# Designing a Minibinder against Gamma-Glutamylcyclotransferase

The target is gamma-glutamylcyclotransferase from Gammaproteobacteria.

Target sequence: MQIACLGWGSLIWNQDNLPLSSGWNSDGPNLPIEFARESADGRMTLVLLDDAKQSTALWAILSATDIEIAKADLAKREGVSENNIKYSIGYWESNSGMSHGTCSEEISRWALEKELDGVVWTNLKYGFQSARGKLPTLAGVIEHLNGLSPEKKCVAEEYVRKTPVQVRTEFRNELENKLGWLPVNGNA

Starting binder sequence: MSLEKVIEEFLNGFAVDLQLIASGKLGTEEEVEKLIEEFKNSDDPFVRALAEILQDALNMRKAGEKFDYAEFKDYYLSEFAKIWKKLQ

Co-folded model of the target and the binder:
């Protein structure tokens, strides 16, 4: 049973404890992705966002061969409690036809073409910490980033710049233009 | 008014009680467990889905975790929409 994990952000350069049995492949599904979630440390992080510009996600094969273990492994890497797995971890499983998460229909079609038995991905809610579920504006994101302490701004810049070059979002283009946060030399 | 909007308004109306249950301010654990069992046995698939919501609230309470309705709402809107499609 082959189960994939999708990636588009820090998983690509920092998988921590997530057990992978492959490297990251660059031909994942086209998905609407945007820098639309404020993390606890002030970074604007990437999430799935309906209506956002499409980007090609990356994917890797997990060491886990059971969908429940795959969900738990990703949750552990993401700091998602067991009670929050069903909300914050998207999945699709071929055997049951069961799925949950933003873009699950698009992801399942891609997974069937790849002959995968399952897929997991992060399904975190967009918004600033004070306003989950409210869509950030570009102006709001820039104001937030410019208001960070120098230490937090450095960490936020690193996240945006390390994001794989193939992940081209509307906000990313503007962060490059207005803040100078150009992509770093990433993995080939 | 769309069906998704009707379901959302229903869930929003329930949200205060769910928050109080999850924080331990409404119902003993035994009372909540009894309610969950009653909902699980309902002939109405929407009522059975409410049992799942109540179980999530109880699990968060037992773990001392905050119940974040804004994150959970989309999951349950999707689940209720699936139930509705099966009834069409």
């Amino acid at each position: 049973m082959q189960i994939a994990c999708l990636g588009w952000g820090s998983l690509i350069w920092n998988q921590d404890n997530l057990p992978l049995s492959s490297g990251w492949n660059s031909d994942g599904p086209n998905l609407p992705i945007e820098f639309a979630r404020e993390s606890a440390d002030g970074r604007m992080t990437l999430v799935l966002l309906d209506d956002a510009k499409q980007s090609t996600a990356l994917w890797a094969i997990l060491s886990a061969t059971d969908i429940e273990i795959a969900k738990a492994d990703l949750a552990k890497r993401e700091g998602v409690s067991e009670n929050n797995i069903k909300y914050s971890i998207g999945y699709w499983e071929s055997n049951s036809g069961m799925s949950h998460g933003t873009c699950s229909e698009e992801i399942s079609r891609w997974a069937l073409e790849k002959e995968l038995d399952g897929v997991v991905w992060t399904n975190l809610k967009y918004g600033f910490q004070s306003a989950r579920g409210k869509l950030p504006t570009l102006a709001g994101v820039i104001e937030h980033l410019n208001g960070l302490s120098p230490e937090k701004k450095c960490v936020a810049e690193e996240y945006v710049r390390k994001t794989p070059v193939q992940v081209r979002t509307e906000f990313r283009n503007e962060l490059e233009n207005k803040l100078g946060w150009l992509p770093v030399n990433g993995n080939a | 008014m769309s069906l998704e909007k009707v379901i959302e308004e229903f869930l929003n109306g329930f949200a205060v009680d769910l928050q109080l249950i999850a924080s331990g301010k409404l119902g003993t654990e035994e009372e909540v467990e009894k309610l969950i069992e009653e909902f699980k046995n309902s002939d109405d698939p929407f009522v059975r889905a409410l049992a799942e919501i109540l179980q999530d609230a109880l699990n968060m309470r037992k773990a001392g975790e905050k119940f974040d309705y804004a994150e959970f709402k989309d999951y349950y809107l999707s689940e209720f929409a699936k139930i509705w499609k099966k009834l069409q």

Every structure and every outcome described here is computed by a structure prediction model; none has been measured in the laboratory.

## 1. M60A

The starting binder is the first working design, and a change is carried forward only if it comes out ahead. The first mutation, M60A, is in helix 3 of the binder. M60 lies against the target's N83, and alanine cuts its long, flexible side chain down to a single methyl group.

The variant comes out ahead in the prediction and becomes the working design. A60 keeps only a marginal contact with N83, while F72, in the binder's helix 4, now also reaches the target's N84. The smaller side chain may let the neighbouring surfaces settle differently, but the contacts alone do not establish this.

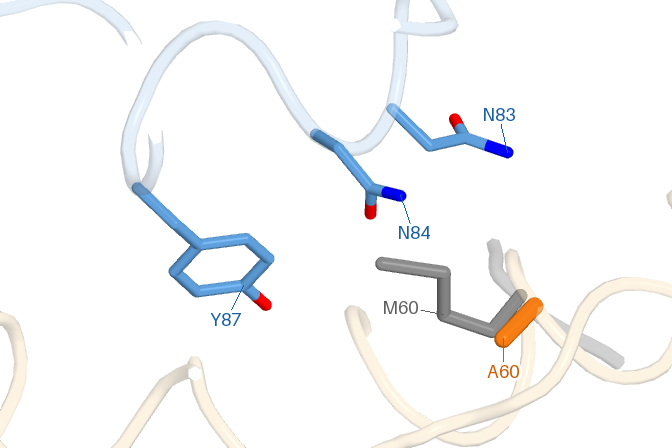
Close-up of M60A near the target's N83, N84 and Y87, with the old side chain in gray, the new one in orange and the target's residues in blue. Throughout, dashed lines are the polar contacts of just the one model drawn; a bond that most other predictions lack is treated as absent in the text.

## 2. F72K

This step turns to helix 4 of the binder, where F72 rests against the target's N84 and Y87. F72K replaces a flat, nonpolar ring with a flexible, positively charged chain.

The result comes out far behind in the prediction, so F72 stays. Yet K72 is not stranded: it forms a hydrogen bond with N84 and still lies along Y87. The binder's E71 loses its packing against the target's K125, but this seems a modest loss beside so large a drop, and the contacts do not fully explain it.

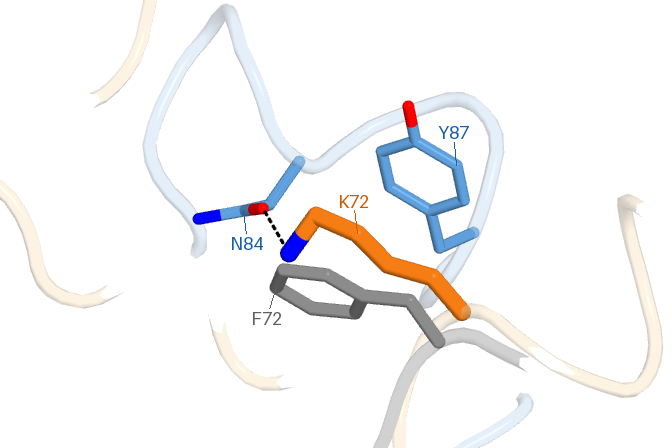
Close-up of F72K beside the target's N84 and Y87.

## 3. L50A and F72Y

Two mutations are made together. L50, in helix 3 of the binder, has no steady contact with the target, and L50A trims it. F72Y keeps the aromatic ring that meets the target's N84 and Y87 but adds a hydroxyl group.

The pair comes out far behind the working design in the prediction, and neither mutation is kept. Y72 forms a hydrogen bond with N84 and still rests against Y87, while A50 remains without a steady target contact. The side chain of E71 loses its hydrogen bond to the backbone of the target's K125. Because the mutations came together, the drop cannot be assigned to either one. Shrinking L50 could weaken packing inside the binder, though the interface contacts cannot show that.

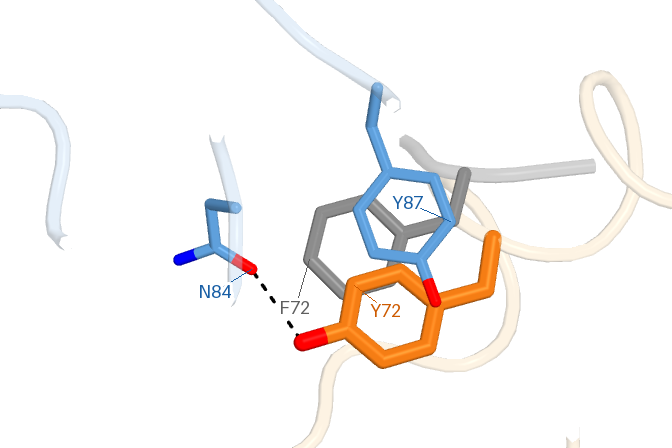
Close-up of F72Y beside the target's N84 and Y87.

## 4. N59D and F72Y

F72Y appears again, now with N59D in helix 3. The binder's N59 makes only a slight contact with the target's N83, and aspartate brings a negative charge to a similarly sized side chain. F72 still lies against the target's N84 and Y87.

In the prediction this variant, too, falls far behind, and the working design is unchanged. The model gives no reliable placement of the variant on the target, so its new contacts cannot be read. Nor can the separate effects of the added charge and the added hydroxyl be told apart.

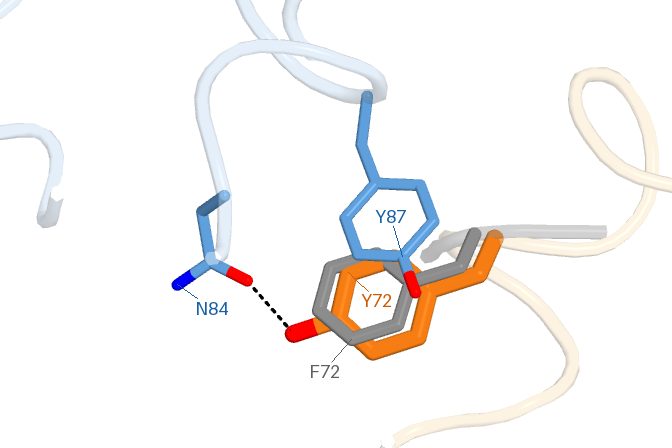
Close-up of F72Y near the target's N84 and Y87.

## 5. F14L and E52Q

F14 sits in helix 1 of the binder, without steady contact with the target; F14L exchanges its ring for a smaller aliphatic side chain. E52, in helix 3, forms a salt bridge with the target's K86. E52Q keeps nearly the same size and shape but removes the negative charge.

The combination comes out ahead in the prediction, and both mutations enter the working design. Q52 now has only a faint contact with K86, and L14 still has no steady one. The salt bridge from E52 therefore appears dispensable in this setting, perhaps because the binder's D56 also pairs with K86. Which of the two mutations brings the gain remains open.

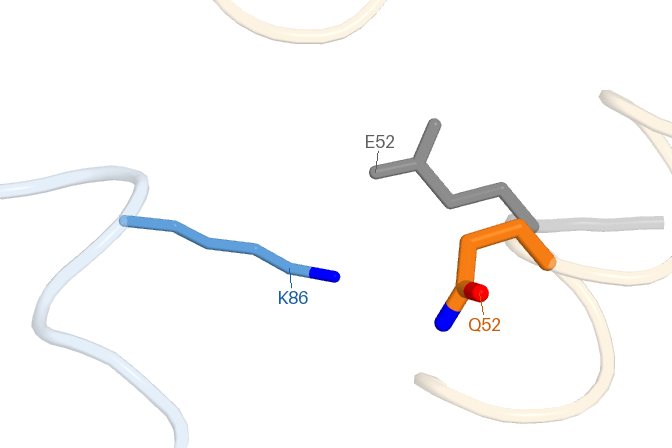
Close-up of E52Q beside the target's K86.

## 6. F72K

F72K is tried once more, alone, on a working design that now carries A60, L14 and Q52. F72 again covers parts of the target's N84 and Y87, and lysine again trades the ring for a charged, flexible chain.

The variant comes out far behind in the prediction, and F72 remains. K72 makes the same hydrogen bond with N84 and keeps its contact with Y87. Around it, D56 gains packing against Y87, but the hydrogen bonds from the binder's E65 to N83 and from its Y76 to Y87 disappear. Those losses may contribute, since the local gains at position 72 do not make up for the change.

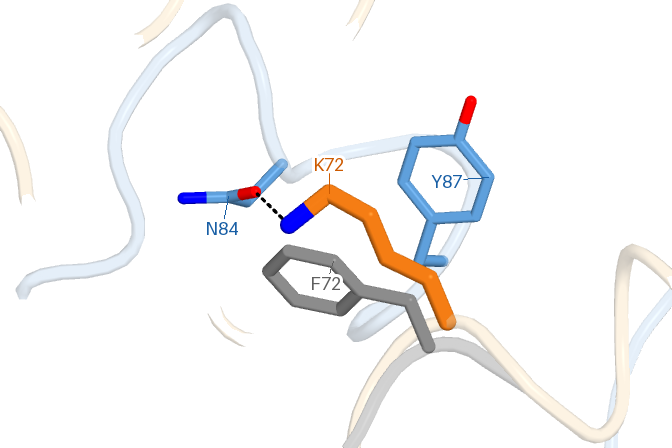
Close-up of F72K, on the updated design, beside the target's N84 and Y87.

## 7. Y76M

Farther along helix 4, the binder's Y76 both forms a hydrogen bond with the target's Y87 and lies against it. Y76M substitutes a flexible, nonpolar side chain that cannot make that hydrogen bond.

Taken alone, the mutation lands far behind in the prediction, and Y76 is retained. M76 has no steady contact with the target. The binder's I53 and F67 move against Y87 and its A70 against K125, but E71 loses its salt bridge with the target's R132, and F72 its contact with N84. A likely reason is that the new nonpolar contacts do not replace the polar ones lost.

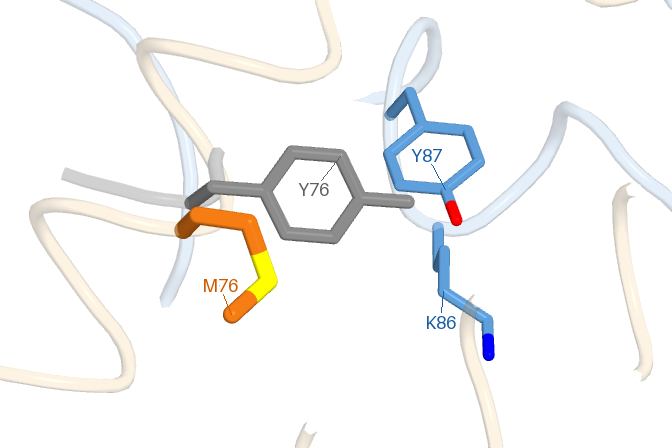
Close-up of Y76M near the target's K86 and Y87.

## 8. D56M

D56 is in helix 3 of the binder, where it forms a salt bridge with the target's K86 and a hydrogen bond with Y87. D56M removes the charge and puts a longer, nonpolar side chain in its place.

The prediction puts this variant far behind, so D56 stays in the working design. The model no longer places the binder with confidence, and no new contacts can be described. The likely reason is the lost charge: methionine cannot pair with the positive K86.

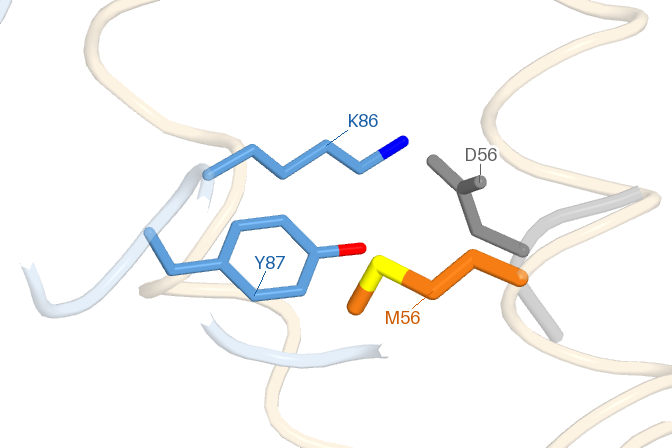
Close-up of D56M, laid onto the earlier design's pose, near the target's K86 and Y87.

## 9. Q52W and E71W

Two large aromatic side chains are introduced. Q52, in helix 3, makes only a faint contact with the target's K86. E71, in helix 4, is much busier: it forms salt bridges with the target's R37 and R132, lies against K125 and makes a hydrogen bond to K125's backbone.

The double mutant comes out far behind in the prediction and is set aside. Its placement on the target is unreliable, so no contacts can be assigned to W52 or W71. Replacing E71 removes a negative charge from between two arginines, which is a plausible cause, but the added bulk at position 52 could matter as well.

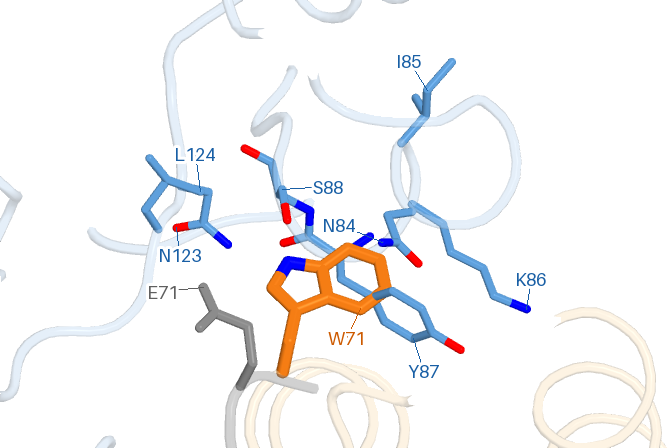
Close-up of E71W, laid onto the earlier design's pose, among target residues including K86, Y87 and L124.

## 10. A60M, A70E, F72K and Y76M

Four mutations are made at once. A60M restores the starting residue in helix 3, where A60 makes a marginal contact with the target's N83. The other three are in helix 4: A70E gives a small residue resting against the target's R132 a negative charge, F72K replaces the ring against N84 and Y87, and Y76M removes the tyrosine that both packs against and hydrogen-bonds with Y87.

Together they come out ahead in the prediction, and all four are carried forward. M60 now reaches N83 and Y87, and E70 lies against R132. K72 forms a hydrogen bond with N84 while keeping its contact with Y87, and M76 has only a slight contact with Y87. D56 also gains packing against Y87, and the side chain of K82 a hydrogen bond to the backbone of the target's S99. Perhaps M60 takes over some of the nonpolar cover once given by F72 and Y76, but the set does not show how much each mutation contributes.

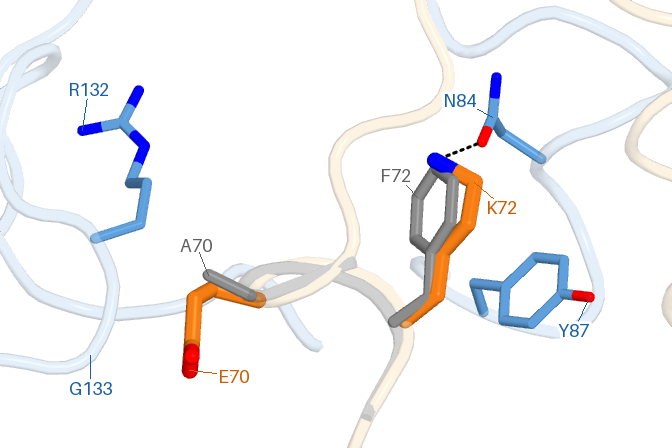
Close-up of F72K and A70E near the target's N84, Y87, R132 and G133.

## 11. E70I and E71K

Both mutations alter neighbouring acids in helix 4 of the working design. E70 rests against the target's R132. E71 forms salt bridges with R37 and R132 and a hydrogen bond to the backbone of K125. E70I brings in a nonpolar side chain, and E71K reverses the charge.

This pair comes out far behind in the prediction, leaving both glutamates in place. The model finds no dependable placement from which to read new contacts. Charge repulsion is the probable problem, as K71 would face a positively charged part of the target, though E70I may also contribute.

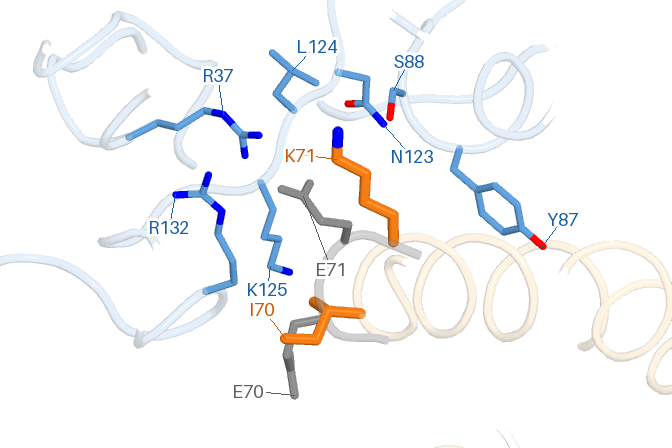
Close-up of E70I and E71K, laid onto the earlier design's pose, near target residues including R37, K125 and R132.

## 12. A49L and K72Y

A49, in helix 3 of the binder, has no steady contact with the target, and A49L enlarges it. K72, in helix 4, forms a hydrogen bond with the target's N84 and lies along Y87. K72Y replaces its charged chain with an aromatic ring bearing a hydroxyl.

In the prediction the pair trails far behind the working design, and K72 is kept. Y72 still rests against Y87 but loses the hydrogen bond with N84, and L49 gains no steady contact. E71 moves against Y87 and K125, while D56 loses both its hydrogen bond and its packing with Y87. The lost polar contacts may explain part of the drop, but A49L cannot be separated from K72Y.

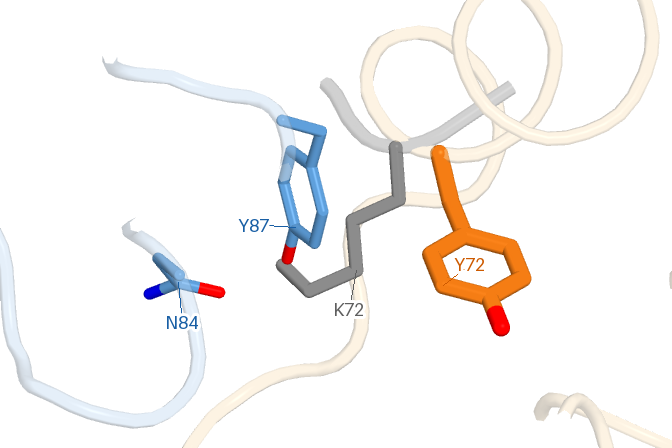
Close-up of K72Y beside the target's N84 and Y87.

## 13. D56E and E70W

D56E keeps the acid in helix 3 but lengthens it by one carbon. D56 packs against the target's K86 and Y87, pairs with K86 and hydrogen-bonds with Y87. In helix 4, E70W replaces an acid resting against R132 with a large aromatic side chain.

The variant comes out far behind in the prediction, and neither mutation is adopted. E56 preserves the salt bridge and the hydrogen bond but not the close packing, while W70 still lies against R132. Elsewhere, the side chains of E71 and K82 lose their hydrogen bonds to the backbones of K125 and S99. The longer acid may fit less closely, but the effect of W70 cannot be separated from it.

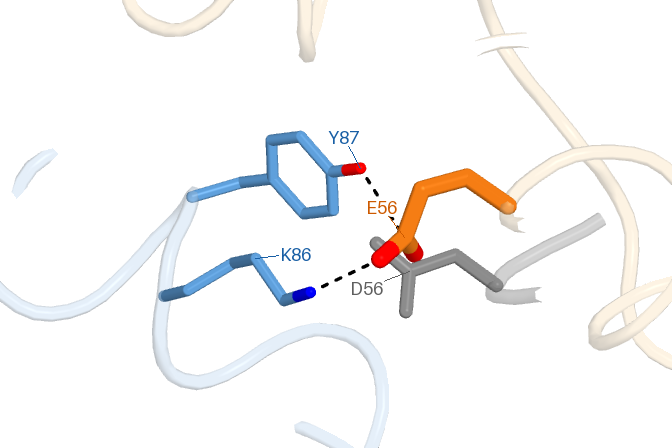
Close-up of D56E beside the target's K86 and Y87.

## 14. M60Y, E70W, E71Y and Y75W

This step places aromatic side chains at four positions. M60, in helix 3, covers the target's N83 and Y87. In helix 4, E70 rests against R132, E71 pairs with R37 and R132 and hydrogen-bonds to K125's backbone, and Y75 lies against K86, Y87 and H100.

The set comes out far behind in the prediction, so all four original residues remain. The binder has no reliable placement, and its new contacts are unknown. Losing two negative charges near the target's arginines is a reasonable suspect, but the individual effects, including that of Y75W, are hidden.

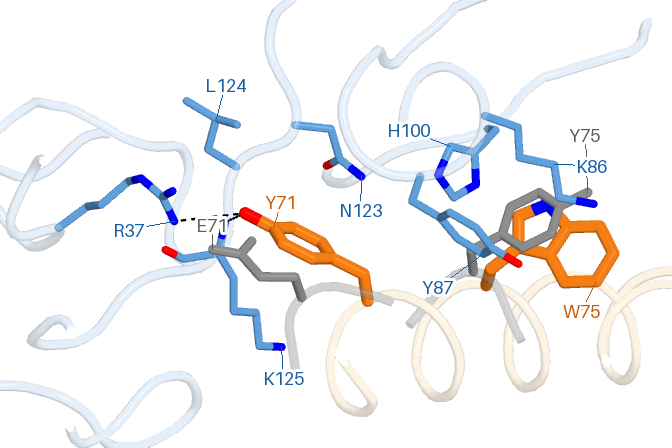
Close-up of E71Y and Y75W near target residues including R37, K86, Y87 and H100.

## 15. E70Q and D74Y

Both mutations remove negative charge from helix 4 of the binder. E70Q keeps the size of the side chain that rests against the target's R132. D74Y replaces a short acid, which forms a salt bridge with K125, with a bulky aromatic residue.

The double mutant comes out far behind in the prediction, and the working design stands. Q70 has only faint contacts with K125 and R132, and Y74 only a faint one with K125. The loss of charge pairing with K125 is a likely contributor, though the two mutations cannot be judged separately.

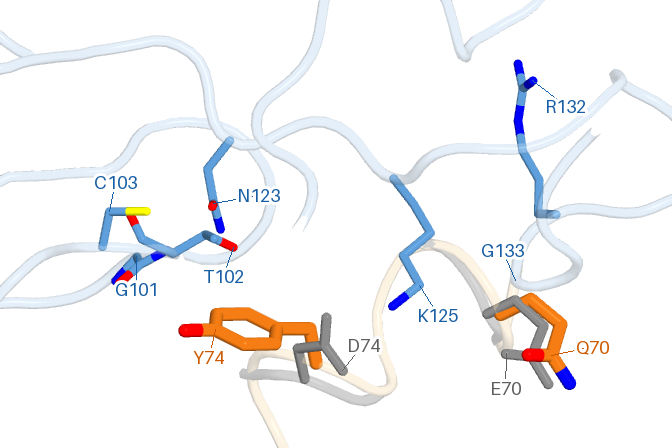
Close-up of D74Y and E70Q near target residues including K125, R132 and G133.

## The final design

The best design is the one from step 10. It comes out far ahead of the starting binder in the prediction, with a confidently modelled interface. It differs from the start by F14L, E52Q, A70E, F72K and Y76M; position 60 is methionine again.

Final binder sequence: MSLEKVIEEFLNGLAVDLQLIASGKLGTEEEVEKLIEEFKNSDDPFVRALAQILQDALNMRKAGEKFDYEEKKDYMLSEFAKIWKKLQ

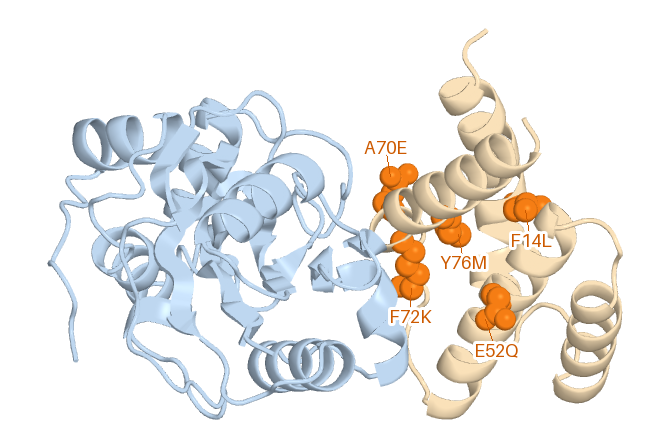
The whole final complex, with the target in pale blue, the binder in pale orange and the side chains that differ from the start as orange spheres.

## What this target wants from a binder

The predictions favor negative charge facing the target's basic residues. In helix 3, D56 serves K86 and Y87: methionine there fails on its own, and glutamate fails in company with E70W. In helix 4, E71 faces R37 and R132, and D74 faces K125. Every replacement tried at these two positions falls far behind, though always alongside another mutation. Glutamate at position 70 belongs to the best set, while isoleucine, tryptophan and glutamine there all appear in losing combinations. Not every acid is needed, however, since E52Q is part of a step that comes out ahead.

Around N83, N84 and Y87, the predictions favor side chains that suit one another. Lysine at position 72 fails twice alone but succeeds with M60, E70 and M76, and methionine at 76 likewise fails alone. Position 60 accepts alanine in one setting and methionine in another. Tyrosine at 72 loses in all three pairs that include it. Y75 covers K86, Y87 and H100, and its only replacement, tryptophan, was tested within a losing set of four. E65, which hydrogen-bonds with S81 and N83, and K82, which reaches the backbone of S99, were never mutated, so their contacts are reasons to keep them rather than proof that they are needed.

What the predictions advise against is putting bulky aromatic or nonpolar side chains where an acid meets K86, K125 or the arginines, or placing a positive charge at position 71. They also favor testing positions 60, 70, 72 and 76 together, since a mutation that fails alone there can still belong to a better combination.